The target is UDP-N-acetylglucosamine transferase subunit ALG13 from Vitrella brassicaformis.

Target sequence: MAERPGPTKRLFLTVGTTSFDRLVDAVDQITFLDKLAALGFSRFIMQIGKGEREPRVASHAGVSVEWFRFKPTLDDEIRAADLIISHAGAGSILEALRAQKRLLVVINDALMDNHQTEVAEAMHDDNYLTTATSPAPDVLLTKVEEALVRPLDPYPPCDRSKFYEAIQRHTGVPPVGSDDTQD

Starting minibinder sequence: MEKEKIKILKLFRILIEYAGDDDDEIDDVYDVLLPLINIYEKKKEKNGGKGDLKKLLESFESFANEFFKQ

Modelled complex:
């Protein structure tokens, strides 16, 4: 009898170069790894940045867990991922979206930085990514499943002219390319 | 011209100069700042045409701090 289709999916979690210990704690749990295994994951790789909470579970239910703090580039982790979980850092979000990856952005509800949350929410409203409003374990379990199946729109190429038009509307200054002054 | 407008434009120019010839970094600057302006526009419309340029500047500054750390 042929072996059951084994888990082949890879999950990459990143908090960039910052810390998000509540998120690391929520995913470093047997119940989260059980859910990953049920969803078909076999690999879970975490970038924990400056965080103090180091993952303790190295393997469970056929899911291997690895973690690191910093690398010169995340290209390999992003390319190999079937789903990326990210903090609400704009750089992490754009890296994932430009690689055309499914992205779940987890909002740190203990932080007061509304600017990063606003970007994530705007991109959620445009159907480019999925958001979790908190790192609570039961929220993550639900949102990981949603992020894998939710119909998403492709992230568009950068349109610099839209930015120039928007900045001109609100500052009254011509687009950068038409201004020959240095300050 | 309002102080906030000047600072916003100056910060944008610094971000583009820092990105240099790297088209991906340049695109990152535009792709983050445009949603921030769009959010400002939506709030301005809801507030009877009055926008909060100081808050927009704070949003640009927050992104710039993150961007320069990468």
């Amino acid at each position: 009898m042929a072996e059951r289709p084994g888990p082949t999916k890879r999950l990459f979690l990143t908090v960039g170069t910052t810390s998000f210990d509540r998120l690391v704690d929520a995913v470093d749990q047997i119940t989260f790894l059980d859910k990953l295994a049920a969803l078909g994951f076999s690999r879970f790789i975490m970038q924990i940045g400056k965080g103090e909470r180091e993952p303790r579970v190295a393997s469970h239910a056929g899911v291997s867990v690895e973690w690191f703090r910093f690398k010169p580039t995340l290209d390999d982790e992003i390319r190999a991922a079937d789903l990326i979980i990210s903090h609400a850092g704009a750089g992490s979000i754009l890296e994932a979206l430009r690689a055309q990856k499914r992205l779940l952005v987890v909002i740190n509800d203990a932080l007061m930085d509304n600017h990063q949350t606003e970007v994530a929410e705007a991109m959620h409203d445009d159907n480019y990514l999925t958001t979790a409003t908190s790192p609570a374990p039961d929220v993550l379990l639900t949102k990981v499943e949603e992020a894998l199946v939710r119909p998403l729109d492709p992230y568009p190429p950068c349109d610099r002219s839209k930015f120039y038009e928007a900045i001109q509307r609100h500052t009254g200054v011509p687009p950068v390319g038409s201004d020959d002054t240095q300050d | 011209m309002e102080k906030e407008k000047i600072k916003i434009l100056k910060l944008f120019r610094i971000l583009i100069e820092y990105a240099g010839d790297d088209d991906d970094e340049i695109d990152d600057v535009y792709d983050v700042l445009l949603p921030l302006i769009n959010i400002y526009e939506k709030k301005k419309e809801k507030n009877g045409g009055k926008g909060d340029l100081k808050k927009l500047l704070e949003s640009f500054e927050s992104f710039a701090n993150e961007f320069f750390k990468q």

All structures and outcomes described here are computed predictions, and none has been confirmed by experiment.

The first mutant combines K10L in helix 1 of the binder with I26P in helix 2. The predicted effect on affinity is detrimental, so the starting design remains the incumbent, the best design so far. Neither can be placed reliably on the target, leaving no contacts to compare. Proline lacks the backbone amide hydrogen that a helix uses and may disturb helix 2, but its effect cannot be separated from that of K10L.

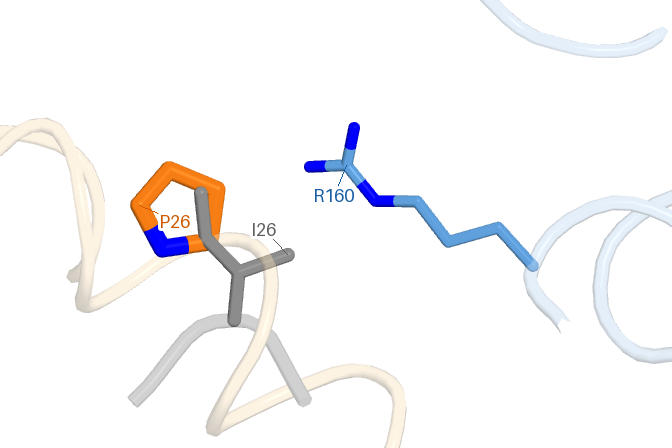
I26P is shown with target R160, with the old side chain in gray, the new one in orange and the target residue in blue. Only one of the repeated predictions is pictured each time, with dashes for its possible hydrogen bonds; the text goes by what most predictions agree on, which may be fewer bonds.

With Y30W in helix 2 and S59T in helix 3, modelled affinity stands below that of the incumbent. Tryptophan enlarges the ring and removes a hydroxyl, while threonine adds a branch next to the backbone. The binding mode remains uncertain, and either change could be responsible.

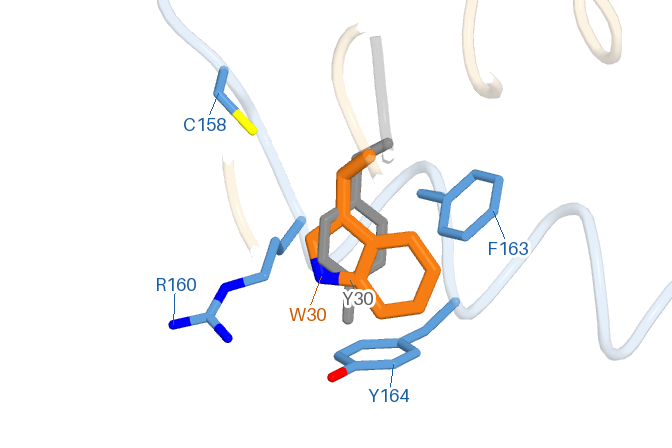
Y30W is shown with target C158, R160, F163 and Y164.

A binder carrying L9R in helix 1 and I37K in helix 2 is predicted to bind more loosely than the incumbent. Both changes replace a hydrophobic side chain with a positive charge, which would be costly if buried, although no dependable contacts are available to test this idea.

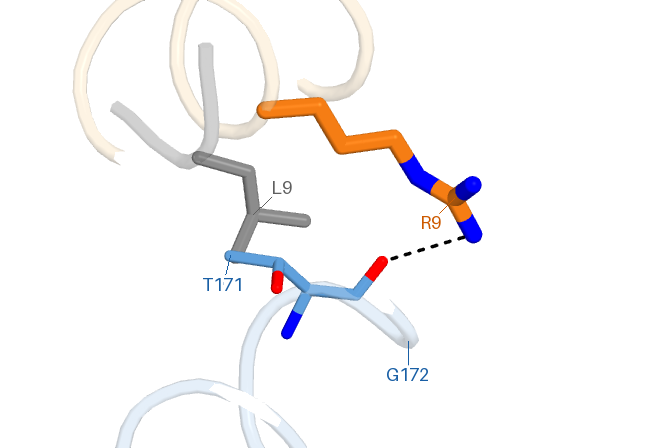
L9R is shown with target T171 and G172, with the old binder laid onto the new pose.

When L33V and E41D are introduced into helix 2, predicted binding is weakened. Each shortens a side chain while keeping its character, and each brings in a poorer helix former. Reduced reach or a less stable helix could be the cause, but the complex is too poorly defined to tell.

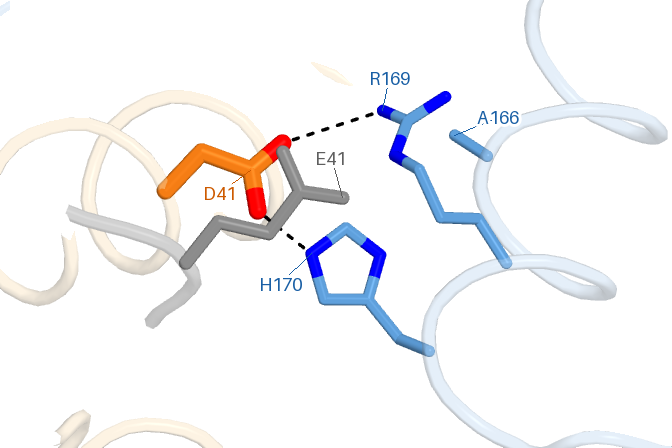
E41D is shown with target A166, R169 and H170.

Computed binding by the mutant with K10S in helix 1 and D27K in helix 2 trails that of the incumbent. One change removes a positive charge, and the other turns a negative charge positive. Again, there is no trustworthy interface from which to explain the loss.

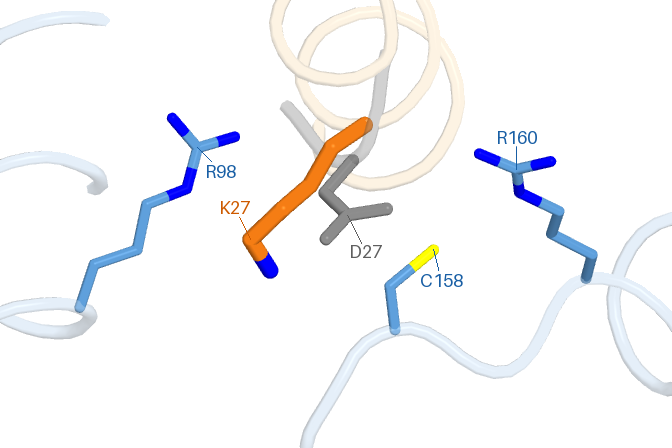
D27K is shown with target R98, C158 and R160.

The N38Q mutant is predicted to engage the target more strongly than the starting design, and it becomes the incumbent. The binder now adopts a defined position on the target, yet its Q38, in helix 2, makes no consistent contact there. Glutamine suits a helix better than asparagine does, so the benefit may come indirectly from a steadier helix 2.

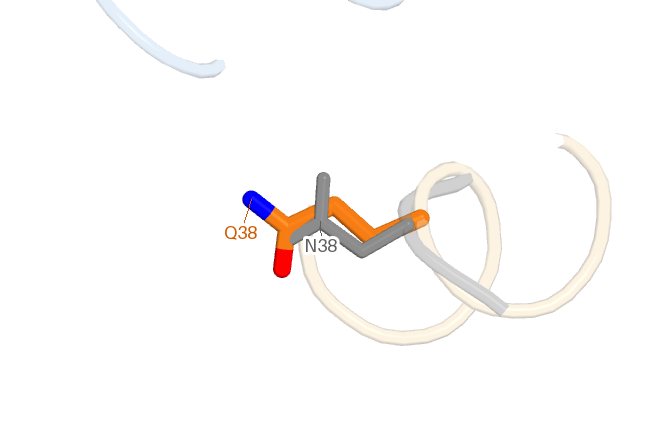
N38Q is shown with no target residue near enough to be drawn.

For D27E, in helix 2, the predicted effect on affinity is strongly detrimental. In the incumbent, D27 forms a salt bridge with target R160, rests against target C158 and makes a backbone hydrogen bond to target R98. With glutamate, the binder can no longer be placed with confidence. Because the charge is unchanged, the site appears to depend on the shorter reach of aspartate.

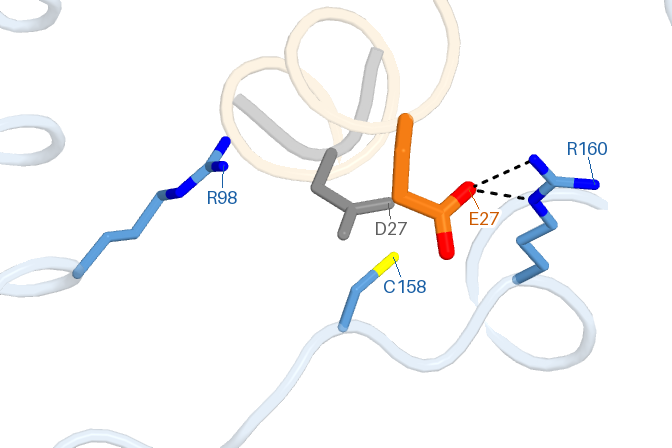
D27E is shown with target R98, C158 and R160.

After D31L, one turn further along helix 2, modelled affinity stands below that of the incumbent. Binder D31 lies against target L94, Y155 and C158 and pairs with the charge of target R98, whereas the mutant has no settled binding mode. Leucine might seem suited to those largely nonpolar neighbours, but losing the salt bridge probably outweighs any gain in packing.

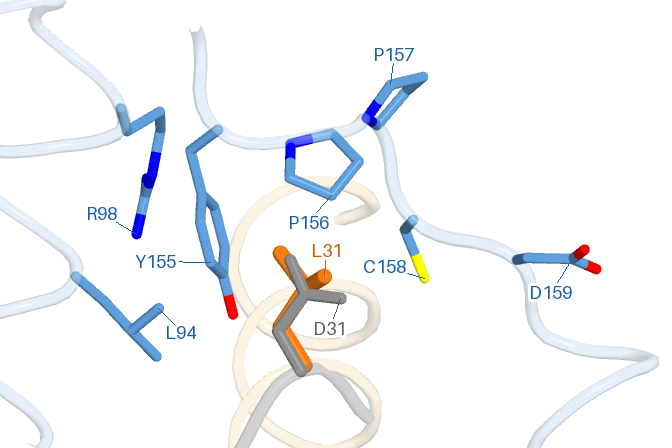
D31L is shown with target residues including L94, R98, Y155 and C158.

A binder carrying F12W in helix 1 and D23Y in helix 2 is predicted to bind far more tightly, and both changes join N38Q in the incumbent. F12 touches only target F163, while the larger indole of W12 extends across target F163, Y164, I167 and P175. At binder position 23, a salt bridge to target R160 gives way to a glancing contact. Elsewhere, binder L36 gains contact with target E118, binder I26 eases away from target R160, and binder V32 leaves target A90 and L94. Fuller coverage of the hydrophobic patch is a plausible source of the gain, though this mutant alone cannot apportion the credit.

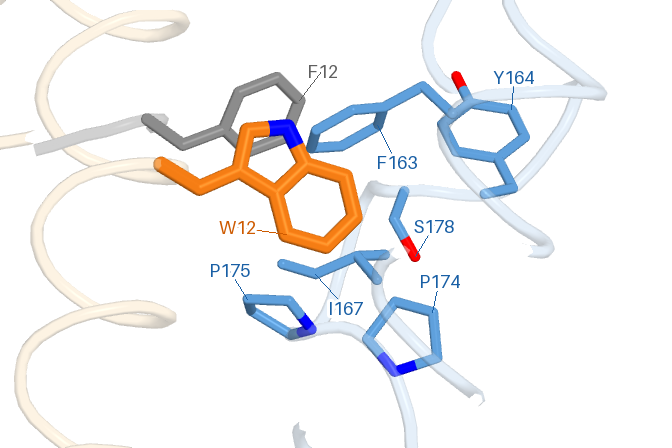
F12W is shown with target F163, Y164, I167, P174, P175 and S178.

When I16V in helix 1 and E41Q in helix 2 are introduced, predicted binding is greatly weakened. Binder I16 only grazes target Q182, whereas binder E41 forms a salt bridge with target R169 and both hydrogen bonds to and lies against target H170. The mutant's placement is uncertain. Glutamine preserves size but cannot form the salt bridge, making E41Q the likelier cause, although I16V could affect the binder's own fold.

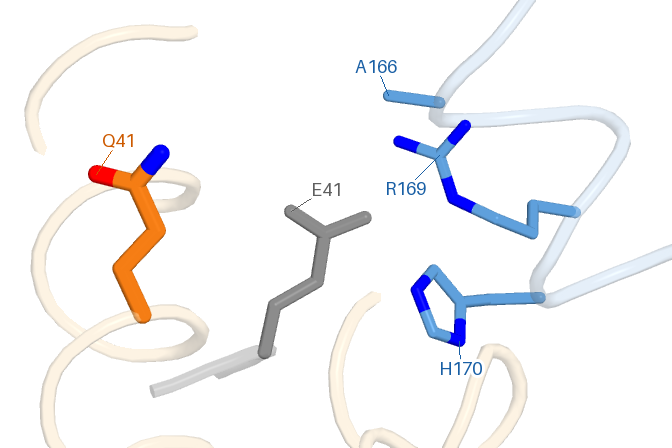
E41Q is shown with target A166, R169 and H170, with the mutant laid onto the earlier design's pose.

Computed binding by the mutant with I26V and D27K, both in helix 2, falls far behind that of the incumbent. Binder I26 merely brushes target R160, while binder D27 still engages target R98, C158 and R160. No reliable complex emerges for the mutant. Lysine would bring a positive charge close to both arginines, so repulsion is a reasonable inference, with a contribution from I26V not excluded.

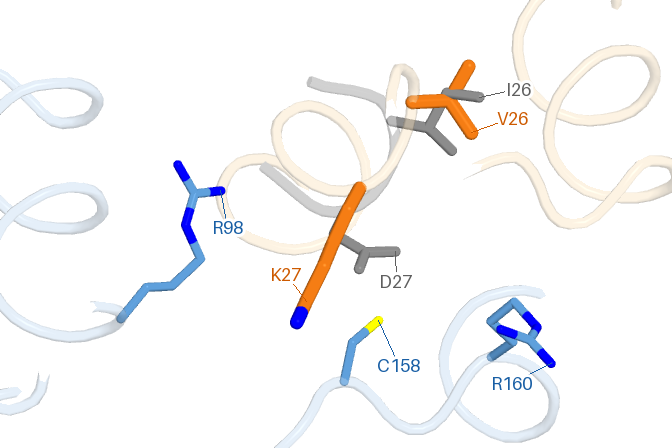
D27K and I26V are shown with target R98, C158 and R160.

The W12F mutant, a reversion in helix 1, is predicted to engage the target far less strongly than the incumbent. Without the indole that spans target F163, Y164, I167 and P175, the binding mode becomes uncertain. Since binder Y23 is retained, this comparison isolates position 12: tryptophan matters greatly in this background, and D23Y alone does not deliver the earlier gain.

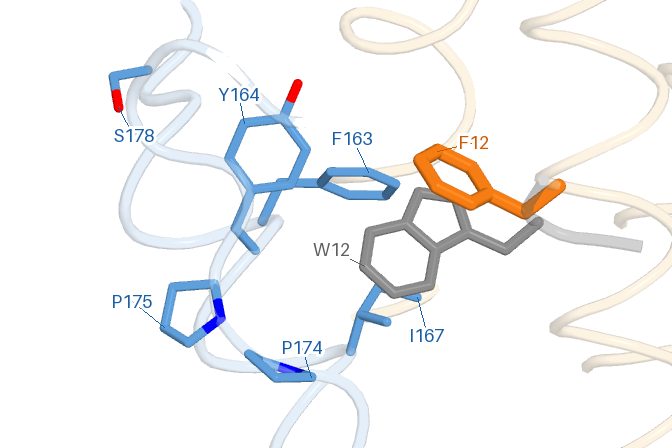
W12F is shown with target F163, Y164, I167, P174, P175 and S178.

For W12F combined with L36Q in helix 2, the predicted effect on affinity is strongly detrimental. Along with the indole, this mutant gives up the leucine that rests on target E118, and its own contacts cannot be assigned. W12F already causes a large loss by itself, so little can be concluded about L36Q.

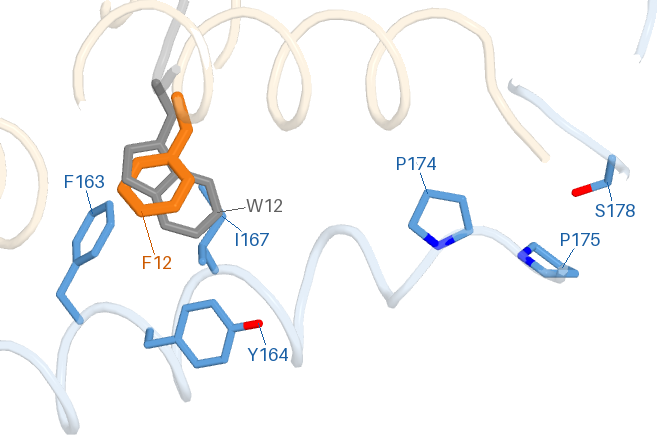
The W12F change of this pair is shown with target residues including F163, Y164, I167 and P175.

After W12N in helix 1 and E66T in helix 3, modelled affinity stands far below that of the incumbent. Small, polar asparagine is unlikely to cover the hydrophobic patch as W12 does. Binder E66 sits against target G89 and A90 and hydrogen bonds to the A90 backbone and to target Q116, partners that threonine may be too short to reach. The mutant lacks a well-defined position, and both changes may contribute.

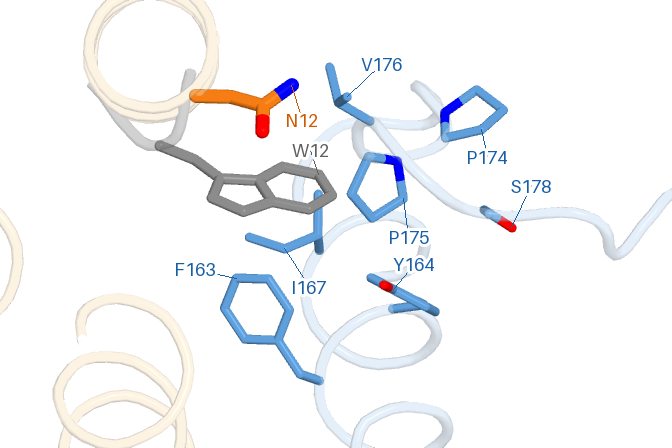
W12N is shown with target residues including F163, Y164, I167 and P175.

A binder carrying I8L in helix 1 is predicted to bind about as tightly as the incumbent, and the change is not kept. Binder I8 lightly touches target I167 and T171, while L8 skims only T171, and binder D31 loses its packing against target Y155. This peripheral position appears to tolerate an exchange between similar hydrophobic side chains.

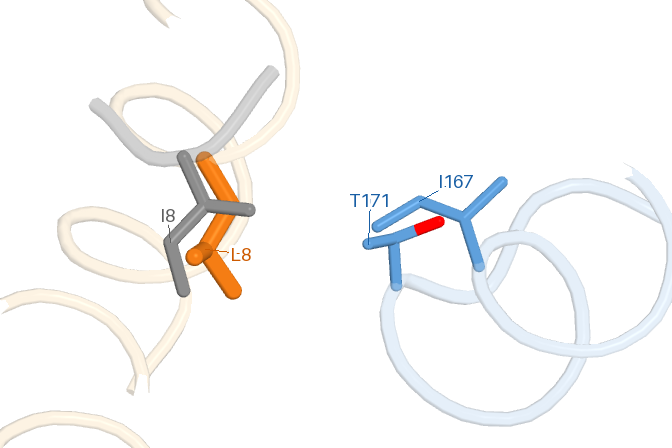
I8L is shown with target I167 and T171.

The best design overall carries F12W, D23Y and N38Q. It is predicted to bind far better than the starting design, through a confidently modelled interface.

Final sequence: MEKEKIKILKLWRILIEYAGDDYDEIDDVYDVLLPLIQIYEKKKEKNGGKGDLKKLLESFESFANEFFKQ

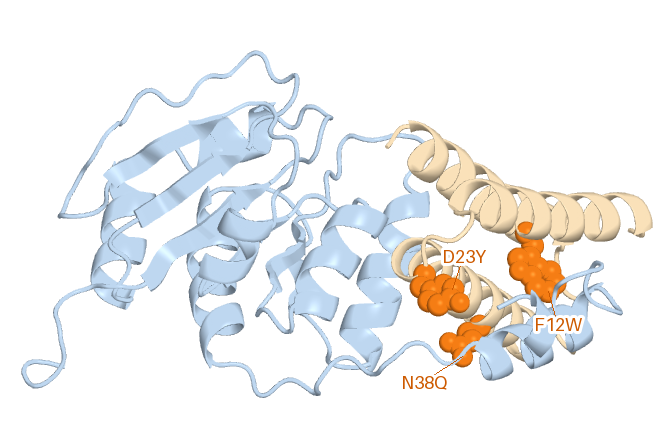
The whole final complex is shown with the target in pale blue, the binder in pale orange and the side chains that differ from the start as orange spheres.

The predictions favor a binder that covers the hydrophobic surface around target F163, Y164 and I167. Tryptophan is the best residue tried at binder position 12, and binder Y30, L33, L34 and I37 also gather on target F163, with Y30 hydrogen bonding to target Y164. Binder K5 and L9 rest on target T171. In hindsight, these contacts may explain the early losses involving Y30W, L9R, I37K and L33V, although none was tested alone.

Around this patch, the predictions favor acidic binder residues facing target arginines: D27 with R160, D28 and D31 with R98, and E41 with R169. Binder helix 3 adds hydrogen bonds from S59 to target H115 and E118, and from E66 to target A90 and Q116. Glutamine is preferred to asparagine at binder position 38, perhaps for helix stability. The models argue against shrinking W12, lengthening D27 or replacing D31 with leucine and, less certainly because the changes came in pairs, against reversing the charge of D27, shortening or neutralizing E41, or placing proline in helix 2.